# Editing an antibody Fv against a helix-turn-helix domain-containing protein

Target, a helix-turn-helix domain-containing protein from Gammaproteobacteria: MTESNLFELVQLIKSAAGDPSAMTDAIWEAGYRQPERTAEEAAQITIDTFLCCNSFDMPTEFWPRNYDSVLQNELMKAVGGEDGELLGADLKTIASNVINAGFSKEATNG

Starting Fv, with VH and VL each numbered sequentially: VH: EVQLVESGGGLVQPGGSLRLSCAASGFFSDNLLIHWVRQAPGKGLEWVASIYPDNGATYYADSVKGRFTISADTSKNTAYLQMNSLRAEDTAVYYCARSYVFFSYRGFFDYWGQGTLVTVSS VL: DIQMTQSPSSLSASVGDRVTITCRASQSIKNYLAWYQQKPGKAPKLLIYSASKLYSGVPSRFSGSRSGTDFTLTISSLQPEDFATYYCQQSGYGSSPITTFGQGTKVEIK

The predicted pose of the binder on its target:
């Protein structure tokens, strides 16, 4: 992981006051994304997301309605942990987990 | 940091009305529920009502259904509990709390306010 | 309606004791069970979520377990700051956030 990505993520997370949804929004708005998926991989992660929603008995109105929402759910898992184990964790630990989940900013062709 | 602050408690006669507020210093994000939980003096915790601010869905305990109304104003990050037809047994400290709705970390209350006292007596 | 039956209603213990508190749900709630600690004049504090997951910042002497519809909070070695009232909560199983608390267990110094 790069020091600049870690530092920026810590600052974005700090501004969100411990709210995983606000952390997700801040990181997403800052342009952090996972590597582009093939169509098959995108279909698979969408299926896995809905299987997860079903296994936790989530009301269907809370299920993702588009692919960007599926990807933002992946970011929210990275921020809060798959079982919520990062809720209340220190900011560097959360930021490291986001990087380890593959979220980064794209470099330009420059 | 996330803070929830209740206000609007006080002394009221039976049959009266009172409006409680719960102001959040953080955000009403899309995946949060706001709850009211009360505790009568010397008694346990009793869930009262919940709202999902994103779509306005509301839920009530049977003991308050028809008398209490929960609402939210997302532009002010504030939830409200309108309490009508108050009874002596509604005397309690009223807490607001929040929970997440997604994944395995839904339904538990990770942040609570300090509580506001409602006393219903003649 | 889901009933949560918590026992005992009170107990006396000494510092260093192992303390066990039990909740029984009237029907299956999977692992949607939380435990809270409350001290006089204060709001409850979350200890355990998803039946067995330790909330961040909570000492490791606290643990939770599930066997069917029976849930247990254990304090492995009671400390002076652990004298408080403990509540279980069924945390919104199914399609709604309807939730119920157990009656509470007061842990007192012997």
């Amino acid at each position: 992981m790069t020091e600049s990505n870690l530092f920026e993520l810590v600052q974005l997370i700090k501004s969100a006051a411990g709210d995983p949804s606000a952390m997700t929004d801040a990181i997403w708005e800052a342009g952090y994304r996972q590597p582009e998926r093939t169509a098959e991989e995108a279909a698979q992660i969408t299926i896995d997301t809905f299987l997860c929603c079903n296994s936790f008995d989530m009301p269907t109105e809370f299920w993702p309605r588009n692919y960007d929402s599926v990807l933002q759910n992946e970011l929210m898992k990275a921020v809060g942990g798959e079982d919520g184990e990062l809720l209340g964790a220190d900011l560097k630990t959360i930021a490291s987990n986001v990087i380890n989940a593959g979220f980064s900013k794209e470099a330009t062709n420059g | 940091e996330v803070q929830l602050v209740e206000s609007g408690g006080g002394l009221v006669q039976p049959g009266g009305s009172l409006r409680l507020s719960c102001a959040a210093s953080g955000f009403f994000s899309d995946n949060l529920l706001i709850h009211w939980v009360r505790q009568a003096p010397g008694k346990g915790l009793e869930w009262v009502a919940s709202i999902y601010p994103d779509n306005g869905a509301t839920y009530y305990a049977d003991s308050v259904k028809g008398r209490f109304t929960i609402s939210a104003d997302t532009s002010k990050n504030t939830a409200y509990l309108q309490m009508n037809s108050l009874r002596a047994e509604d005397t309690a400290v009223y807490y607001c709390a929040r929970s997440y709705v997604f994944f395995s970390y839904r339904g538990f209350f990770d942040y609570w306010g300090q509580g506001t006292l409602v006393t219903v007596s003649s | 309606d889901i009933q949560m039956t918590q026992s005992p209603s009170s107990l006396s213990a000494s510092v260093g004791d192992r303390v066990t508190i039990t909740c029984r749900a009237s029907q299956s709630i999977k692992n949607y069970l939380a435990w809270y600690q409350q001290k006089p004049g204060k709001a409850p504090k979350l200890l355990i979520y998803s039946a067995s997951k330790l909330y961040s910042g909570v000492p490791s002497r606290f643990s939770g377990s599930r066997s069917g519809t029976d849930f247990t909070l254990t304090i492995s070695s009671l400390q002076p700051e652990d004298f408080a009232t403990y509540y279980c909560q069924q945390s919104g199983y199914g399609s709604s956030p309807i939730t119920t608390f157990g009656q509470g267990t007061k842990v007192e110094i012997k």

All structures and effects described here are model predictions, and none has been checked by experiment.

## VL S95W

VL S95, in CDR-L3, only grazes target P59. The S95W mutant is predicted to engage the target less strongly than the template, meaning the best design so far, here the starting Fv. It cannot be placed reliably on the target, perhaps because the bulky indole lacks room.

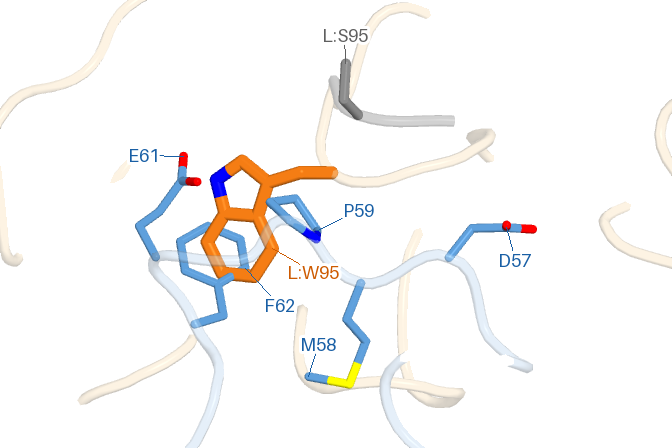
VL S95W laid onto the template's pose near target P59, with the old side chain gray, the new one orange and target residues blue. In every panel, a dashed line is a polar contact in that particular model; the text goes by what most predictions agree on, which may be fewer bonds.

## VH S104G + VL S95G

VH S104, in CDR-H3, rests against target F56 and hydrogen-bonds to D83 and the E82 backbone, while VL S95 brushes target P59. Replacing both with glycine yields a binder expected to grip less firmly than the template. Its pose is uncertain. Both loops may become more flexible, but the two effects cannot be separated.

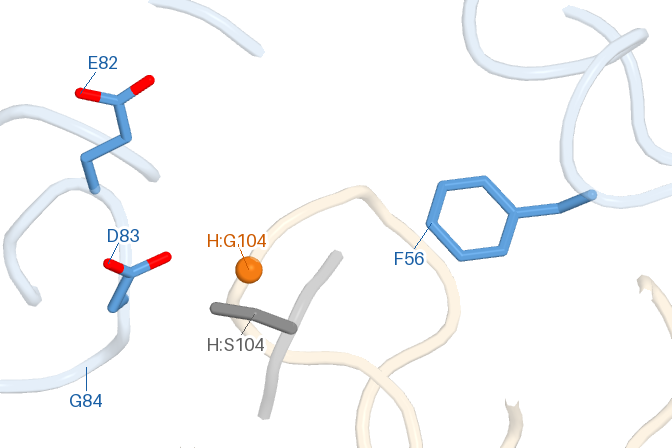
VH S104G with target F56, E82, D83 and G84.

## VH S104D

This edit puts a carboxylate in place of the hydroxyl beside target E82 and D83. As a result, predicted affinity is lost. No dependable pose emerges, and repulsion from those acidic neighbors is a likely cause.

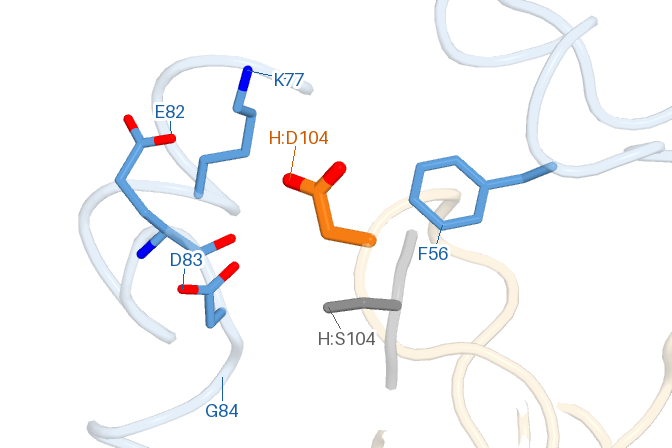
VH S104D with target F56, K77, E82 and D83.

## VH R98W + VH F102W

In CDR-H3, VH R98 forms a salt bridge with target D19, and VH F102 lies against target M58 and M76. The mutant complex is modelled to bind less tightly than the template, and its geometry is unresolved. Losing the charge pair or crowding the methionines could each be responsible.

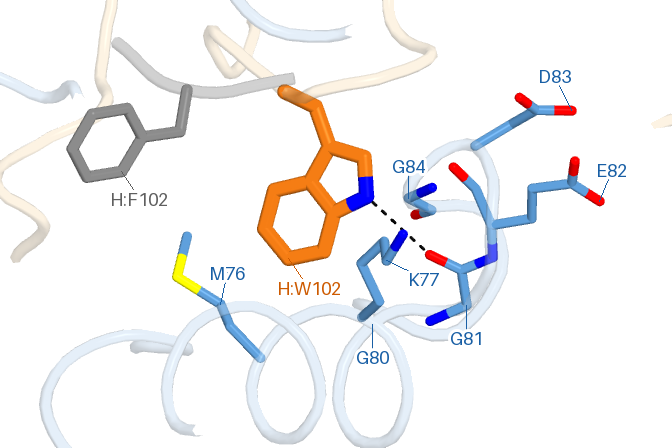
VH F102W with target M76, K77 and G80 to G84.

## VL G92Y

VL G92, in CDR-L3, has no lasting contact with the target. Taken alone, G92Y is predicted to make binding far tighter, and this mutant becomes the template.

The new ring lies against target D57. Elsewhere, VH N55 gains a hydrogen bond to the target E61 backbone, VH Y59 meets target F62, and VH Y100 bonds to target D19, while CDR-H3 lets go of target L87. The tyrosine probably both adds surface and reseats the Fv.

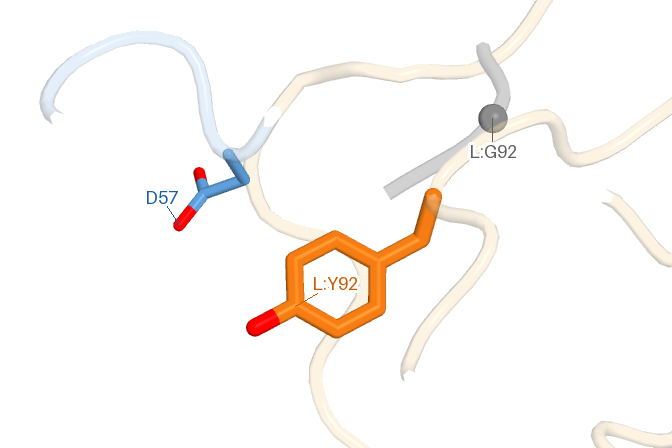
VL G92Y with target D57.

## VH R106N

VH R106, in CDR-H3, hydrogen-bonds to the backbone of target F56 and D57. The R106N mutant is computed to engage the target about as strongly as the template, which is kept.

The shorter asparagine makes no persistent contact, and VH Y100 loses its bond to target D19. However, VH F108 returns to target L87 and VH Y111 bonds to the target G18 backbone, which may compensate.

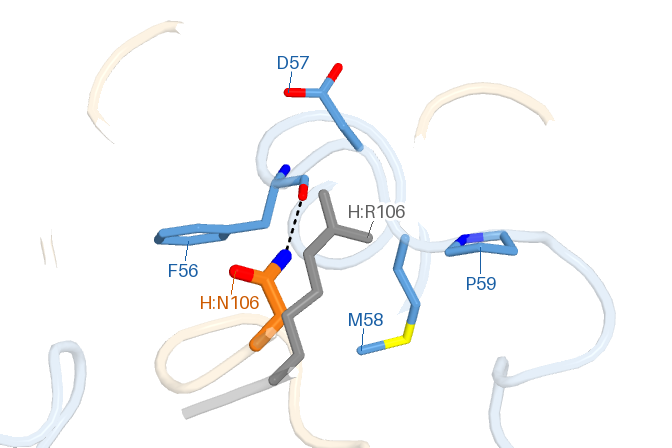
VH R106N with target F56 to P59.

## VH S104M + VL K53H

VH S104 touches target F56 and D83 and bonds to the E82 and D83 backbone. VL K53, in CDR-L2, also bonds to the target D83 backbone. Together the edits yield a binder predicted to grip far less firmly, with no trustworthy pose. Methionine may crowd this acidic loop, and histidine lacks lysine's reach and dependable charge. Either could matter.

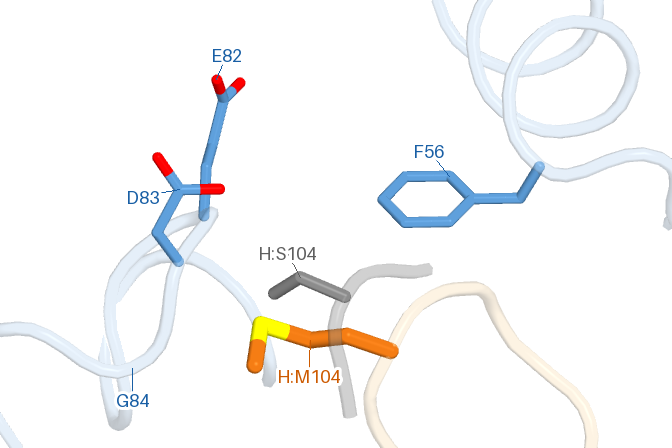
VH S104M with target F56, E82, D83 and G84.

## VL Y32R

VL Y32, in CDR-L1, lies against target D57 and hydrogen-bonds to it and to the F56 backbone. With Y32R, a great deal of predicted affinity is lost, and the model finds no convincing placement. Although arginine could pair with aspartate, the site seems to need the tyrosine's flat ring and precisely held hydroxyl.

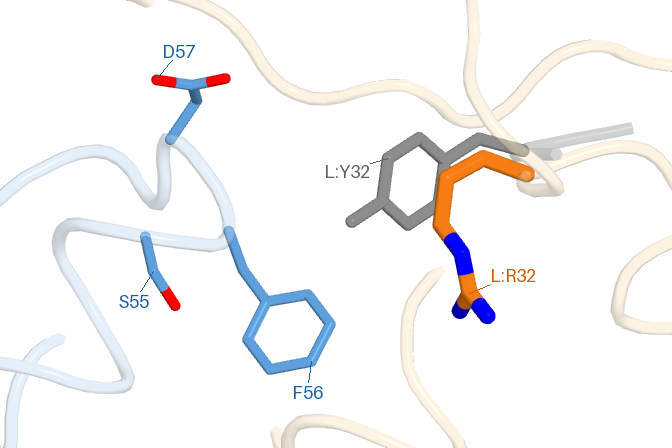
VL Y32R with target S55, F56 and D57.

## VH F103G

VH F103, in CDR-H3, nestles among target C52, C53, F56, M58 and K77. The F103G complex is expected to bind less tightly than the template. Glycine retains only a faint contact with target F56, so the edit probably leaves a largely hydrophobic patch uncovered.

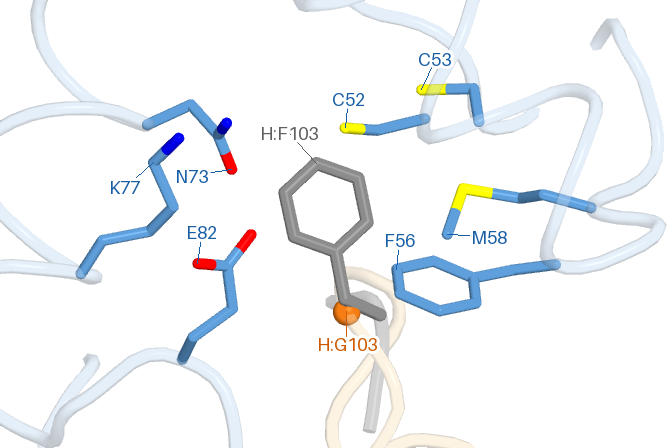
VH F103G with target C52, C53, F56, M58 and K77.

## VH D30E + VH Y105R

VH D30, in CDR-H1, has no stable partner on the target. VH Y105, in CDR-H3, covers target M76, G80 and G84 and bonds to the G81 backbone. This pair is predicted to bind far less tightly than the template, and the pose is indeterminate. Losing a ring that fits against exposed glycine backbone is a plausible cause, though neither edit is tried alone.

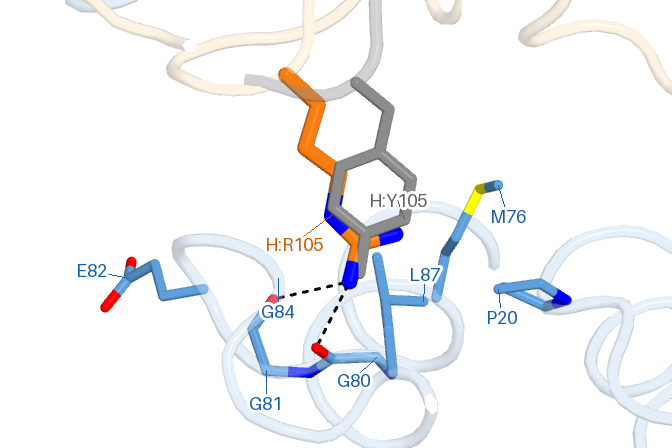
VH Y105R with target M76, G80, G81 and G84.

## VH D54G + VL P97L

Neither VH D54, in CDR-H2, nor VL P97, in CDR-L3, touches the target consistently. The mutant is predicted to engage the target more strongly than the template and replaces it.

VH G54 still makes no lasting contact, but VL L97 reaches target P59 and E61. VH N31 settles against target S21, while VH Y59 loses a hydrogen bond to target E61. Leucine's added nonpolar surface may help, as may removing an acid from a binder facing an acidic target, so the credit is unresolved.

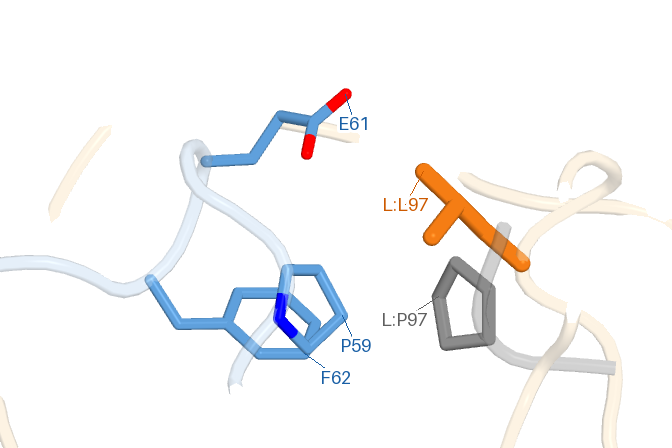
VL P97L with target P59, E61 and F62.

## VL K30V

VL K30, in CDR-L1, lies along target D57 and forms a salt bridge with it. K30V yields a binder modelled to grip far less firmly than the template, without a well-defined pose. Valine is short and uncharged, which suggests that the ion pair is an important anchor.

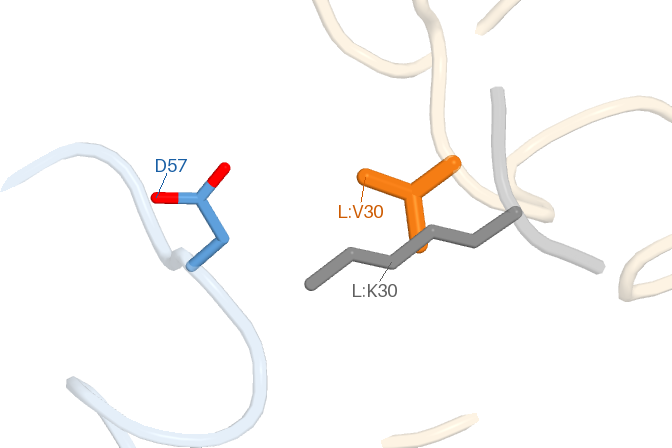
VL K30V with target D57.

## VH V101D + VH S104Y

VH V101, in CDR-H3, contacts target F62. VH S104 touches target F56 and bonds to the E82 backbone. As a result of the two edits, predicted affinity falls sharply, and the arrangement of the complex is unclear. A charge beside an aromatic ring and a large side chain in a tight space are both possible causes.

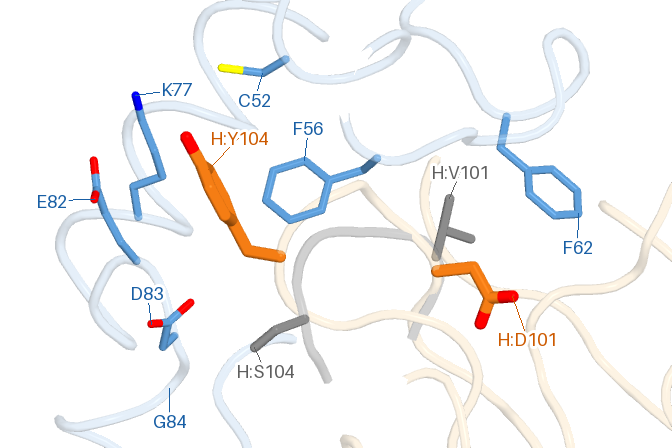
VH S104Y + VH V101D with target F56, F62, E82 and D83.

## VH L32H

VH L32, in CDR-H1, leans on target S21, in a helix. The L32H complex is computed to bind less tightly than the template.

Histidine hydrogen-bonds to target S21, but VH N31 loses its hold on that serine and VH F103 leaves target M76. New contacts from VH Y105 to the target G80 backbone and from VH R106 to target M58 evidently do not make up for this. A polar ring may disturb neighbors that leucine accommodates.

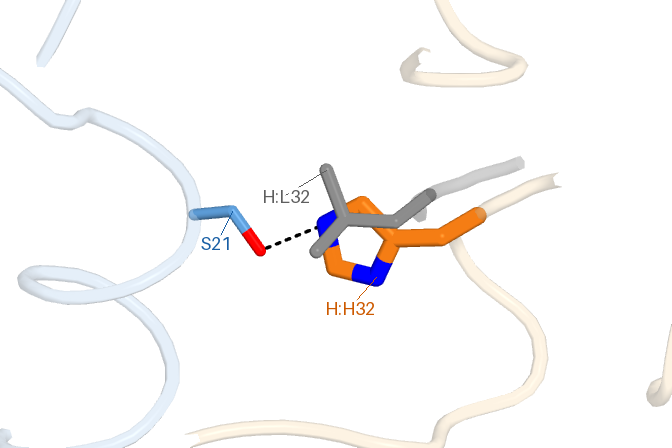
VH L32H with target S21.

## VH S104G + VH Y111H

VH S104 still touches target F56 and bonds to the E82 backbone, while VH Y111, at the end of CDR-H3, has no regular target contact. This mutant is expected to bind more tightly and becomes the template.

VH G104 keeps the backbone-to-backbone bond with target E82, which needs no side chain, and VH H111 skims target D19. VH V2, F102 and Y105 gain contacts with target D19, N73 and P20, respectively, while VH N31 no longer presses against target S21. Glycine may let the loop settle closer, but neither edit is isolated. S104G fared differently earlier, with another partner edit and another template, so context appears to matter.

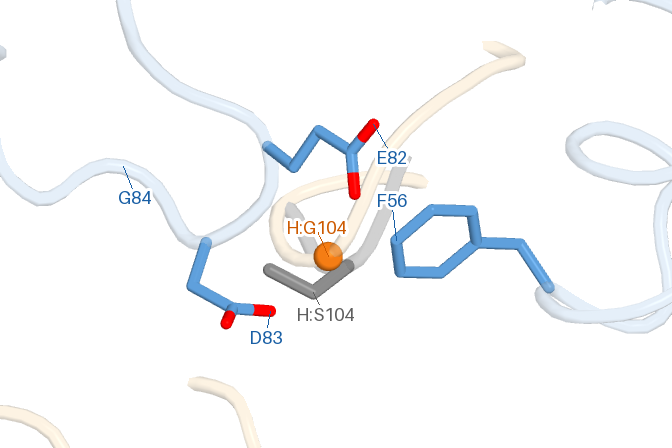
VH S104G with target F56, E82, D83 and G84.

## VH L32Y + VL Y93F

VH L32 rests on target S21, and VL Y93, in CDR-L3, on target P59. The mutant is predicted to engage the target less strongly than the template.

VH Y32 touches target S21 and D25 and bonds to D25, while VL F93 shifts to target F62. VH D30 gains a bond to target N66, and VH R98 a salt bridge with target D25. However, VH E1, V2 and N31 lose interactions with target S15, D19 and S21, respectively, and VH D110 comes close to the like-charged target D19. This rearrangement may explain the loss, and either edit could drive it.

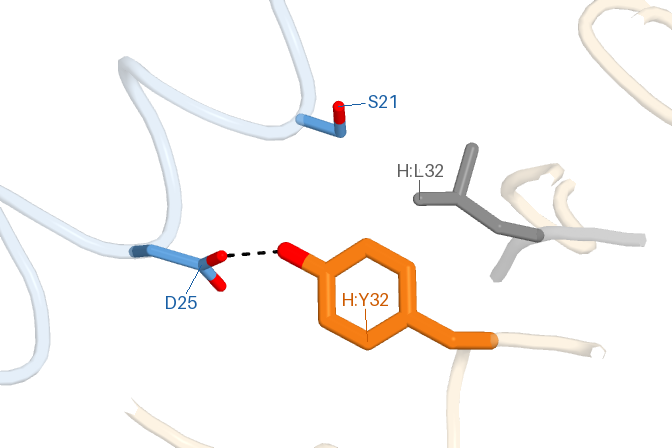
VH L32Y with target S21 and D25.

## VH L32Y + VH Y105W

VH L32 contacts target S21, and VH Y105 lies against target P20 and G84. These edits yield a binder expected to grip less firmly than the template.

VH Y32 touches and hydrogen-bonds to target S21. VH W105 spreads over target P20, M76, G80, D83, G84 and L87 and bonds to the G81 backbone, while VH Y100 loses its bond to target D19. The broader contacts do not explain the decline. Every mutant with a ring at VH 32 falls behind, which casts suspicion on L32Y without clearing Y105W.

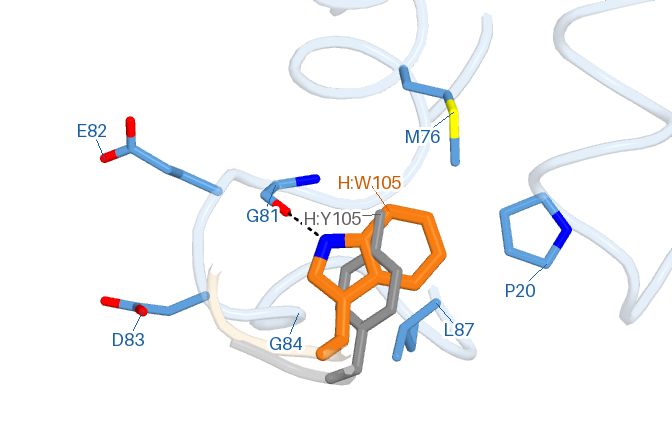
VH Y105W with target P20, M76, G84 and L87.

## The final design

The best design carries VH D54G + S104G + Y111H and VL G92Y + P97L. It is predicted to bind far more tightly than the starting Fv, with moderate confidence in the modelled interface.

Final sequence: VH: EVQLVESGGGLVQPGGSLRLSCAASGFFSDNLLIHWVRQAPGKGLEWVASIYPGNGATYYADSVKGRFTISADTSKNTAYLQMNSLRAEDTAVYYCARSYVFFGYRGFFDHWGQGTLVTVSS VL: DIQMTQSPSSLSASVGDRVTITCRASQSIKNYLAWYQQKPGKAPKLLIYSASKLYSGVPSRFSGSRSGTDFTLTISSLQPEDFATYYCQQSYYGSSLITTFGQGTKVEIK

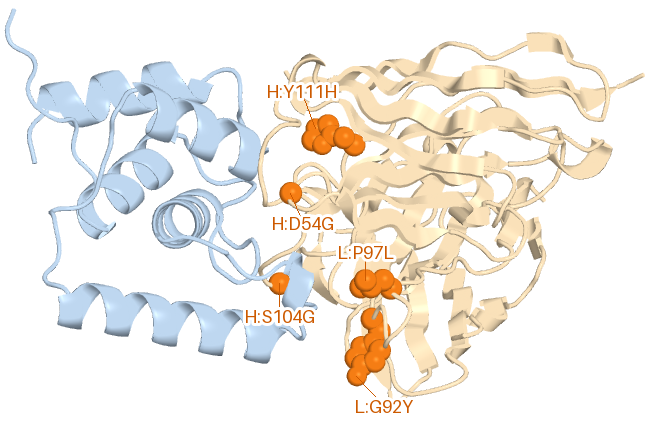
The final complex, with the target pale blue, the binder pale orange and the side chains that differ from the start as orange spheres.

## What the target wants from a binder

Around target F56 and D57, the predictions favor a positive charge at VL 30 and tyrosine at VL 32, whereas VH R106 appears replaceable. They also favor tyrosine at VL 92, although its direct contact with target D57 does not persist in the final model.

The nonpolar surface around target F56, P59 and F62 seems to suit aromatic and aliphatic side chains. VH F103 has the most direct support, while the case for VH V101 and VL L97 rests on paired edits.

At the acidic target loop containing E82 and D83, the models favor a small, uncharged residue at VH 104 that bonds through its backbone, with VH Y105 alongside and VL K53 pairing with target D83. Near target D19 and S21, the best design retains VH R98, Y100 and L32.

The predictions argue against acidic or bulky residues at VH 104, rings at VH 32, tryptophan at VL 95, and giving up VL K30, VL Y32 or VH F103. A new contact seems worthwhile only when the surrounding interface can accommodate it.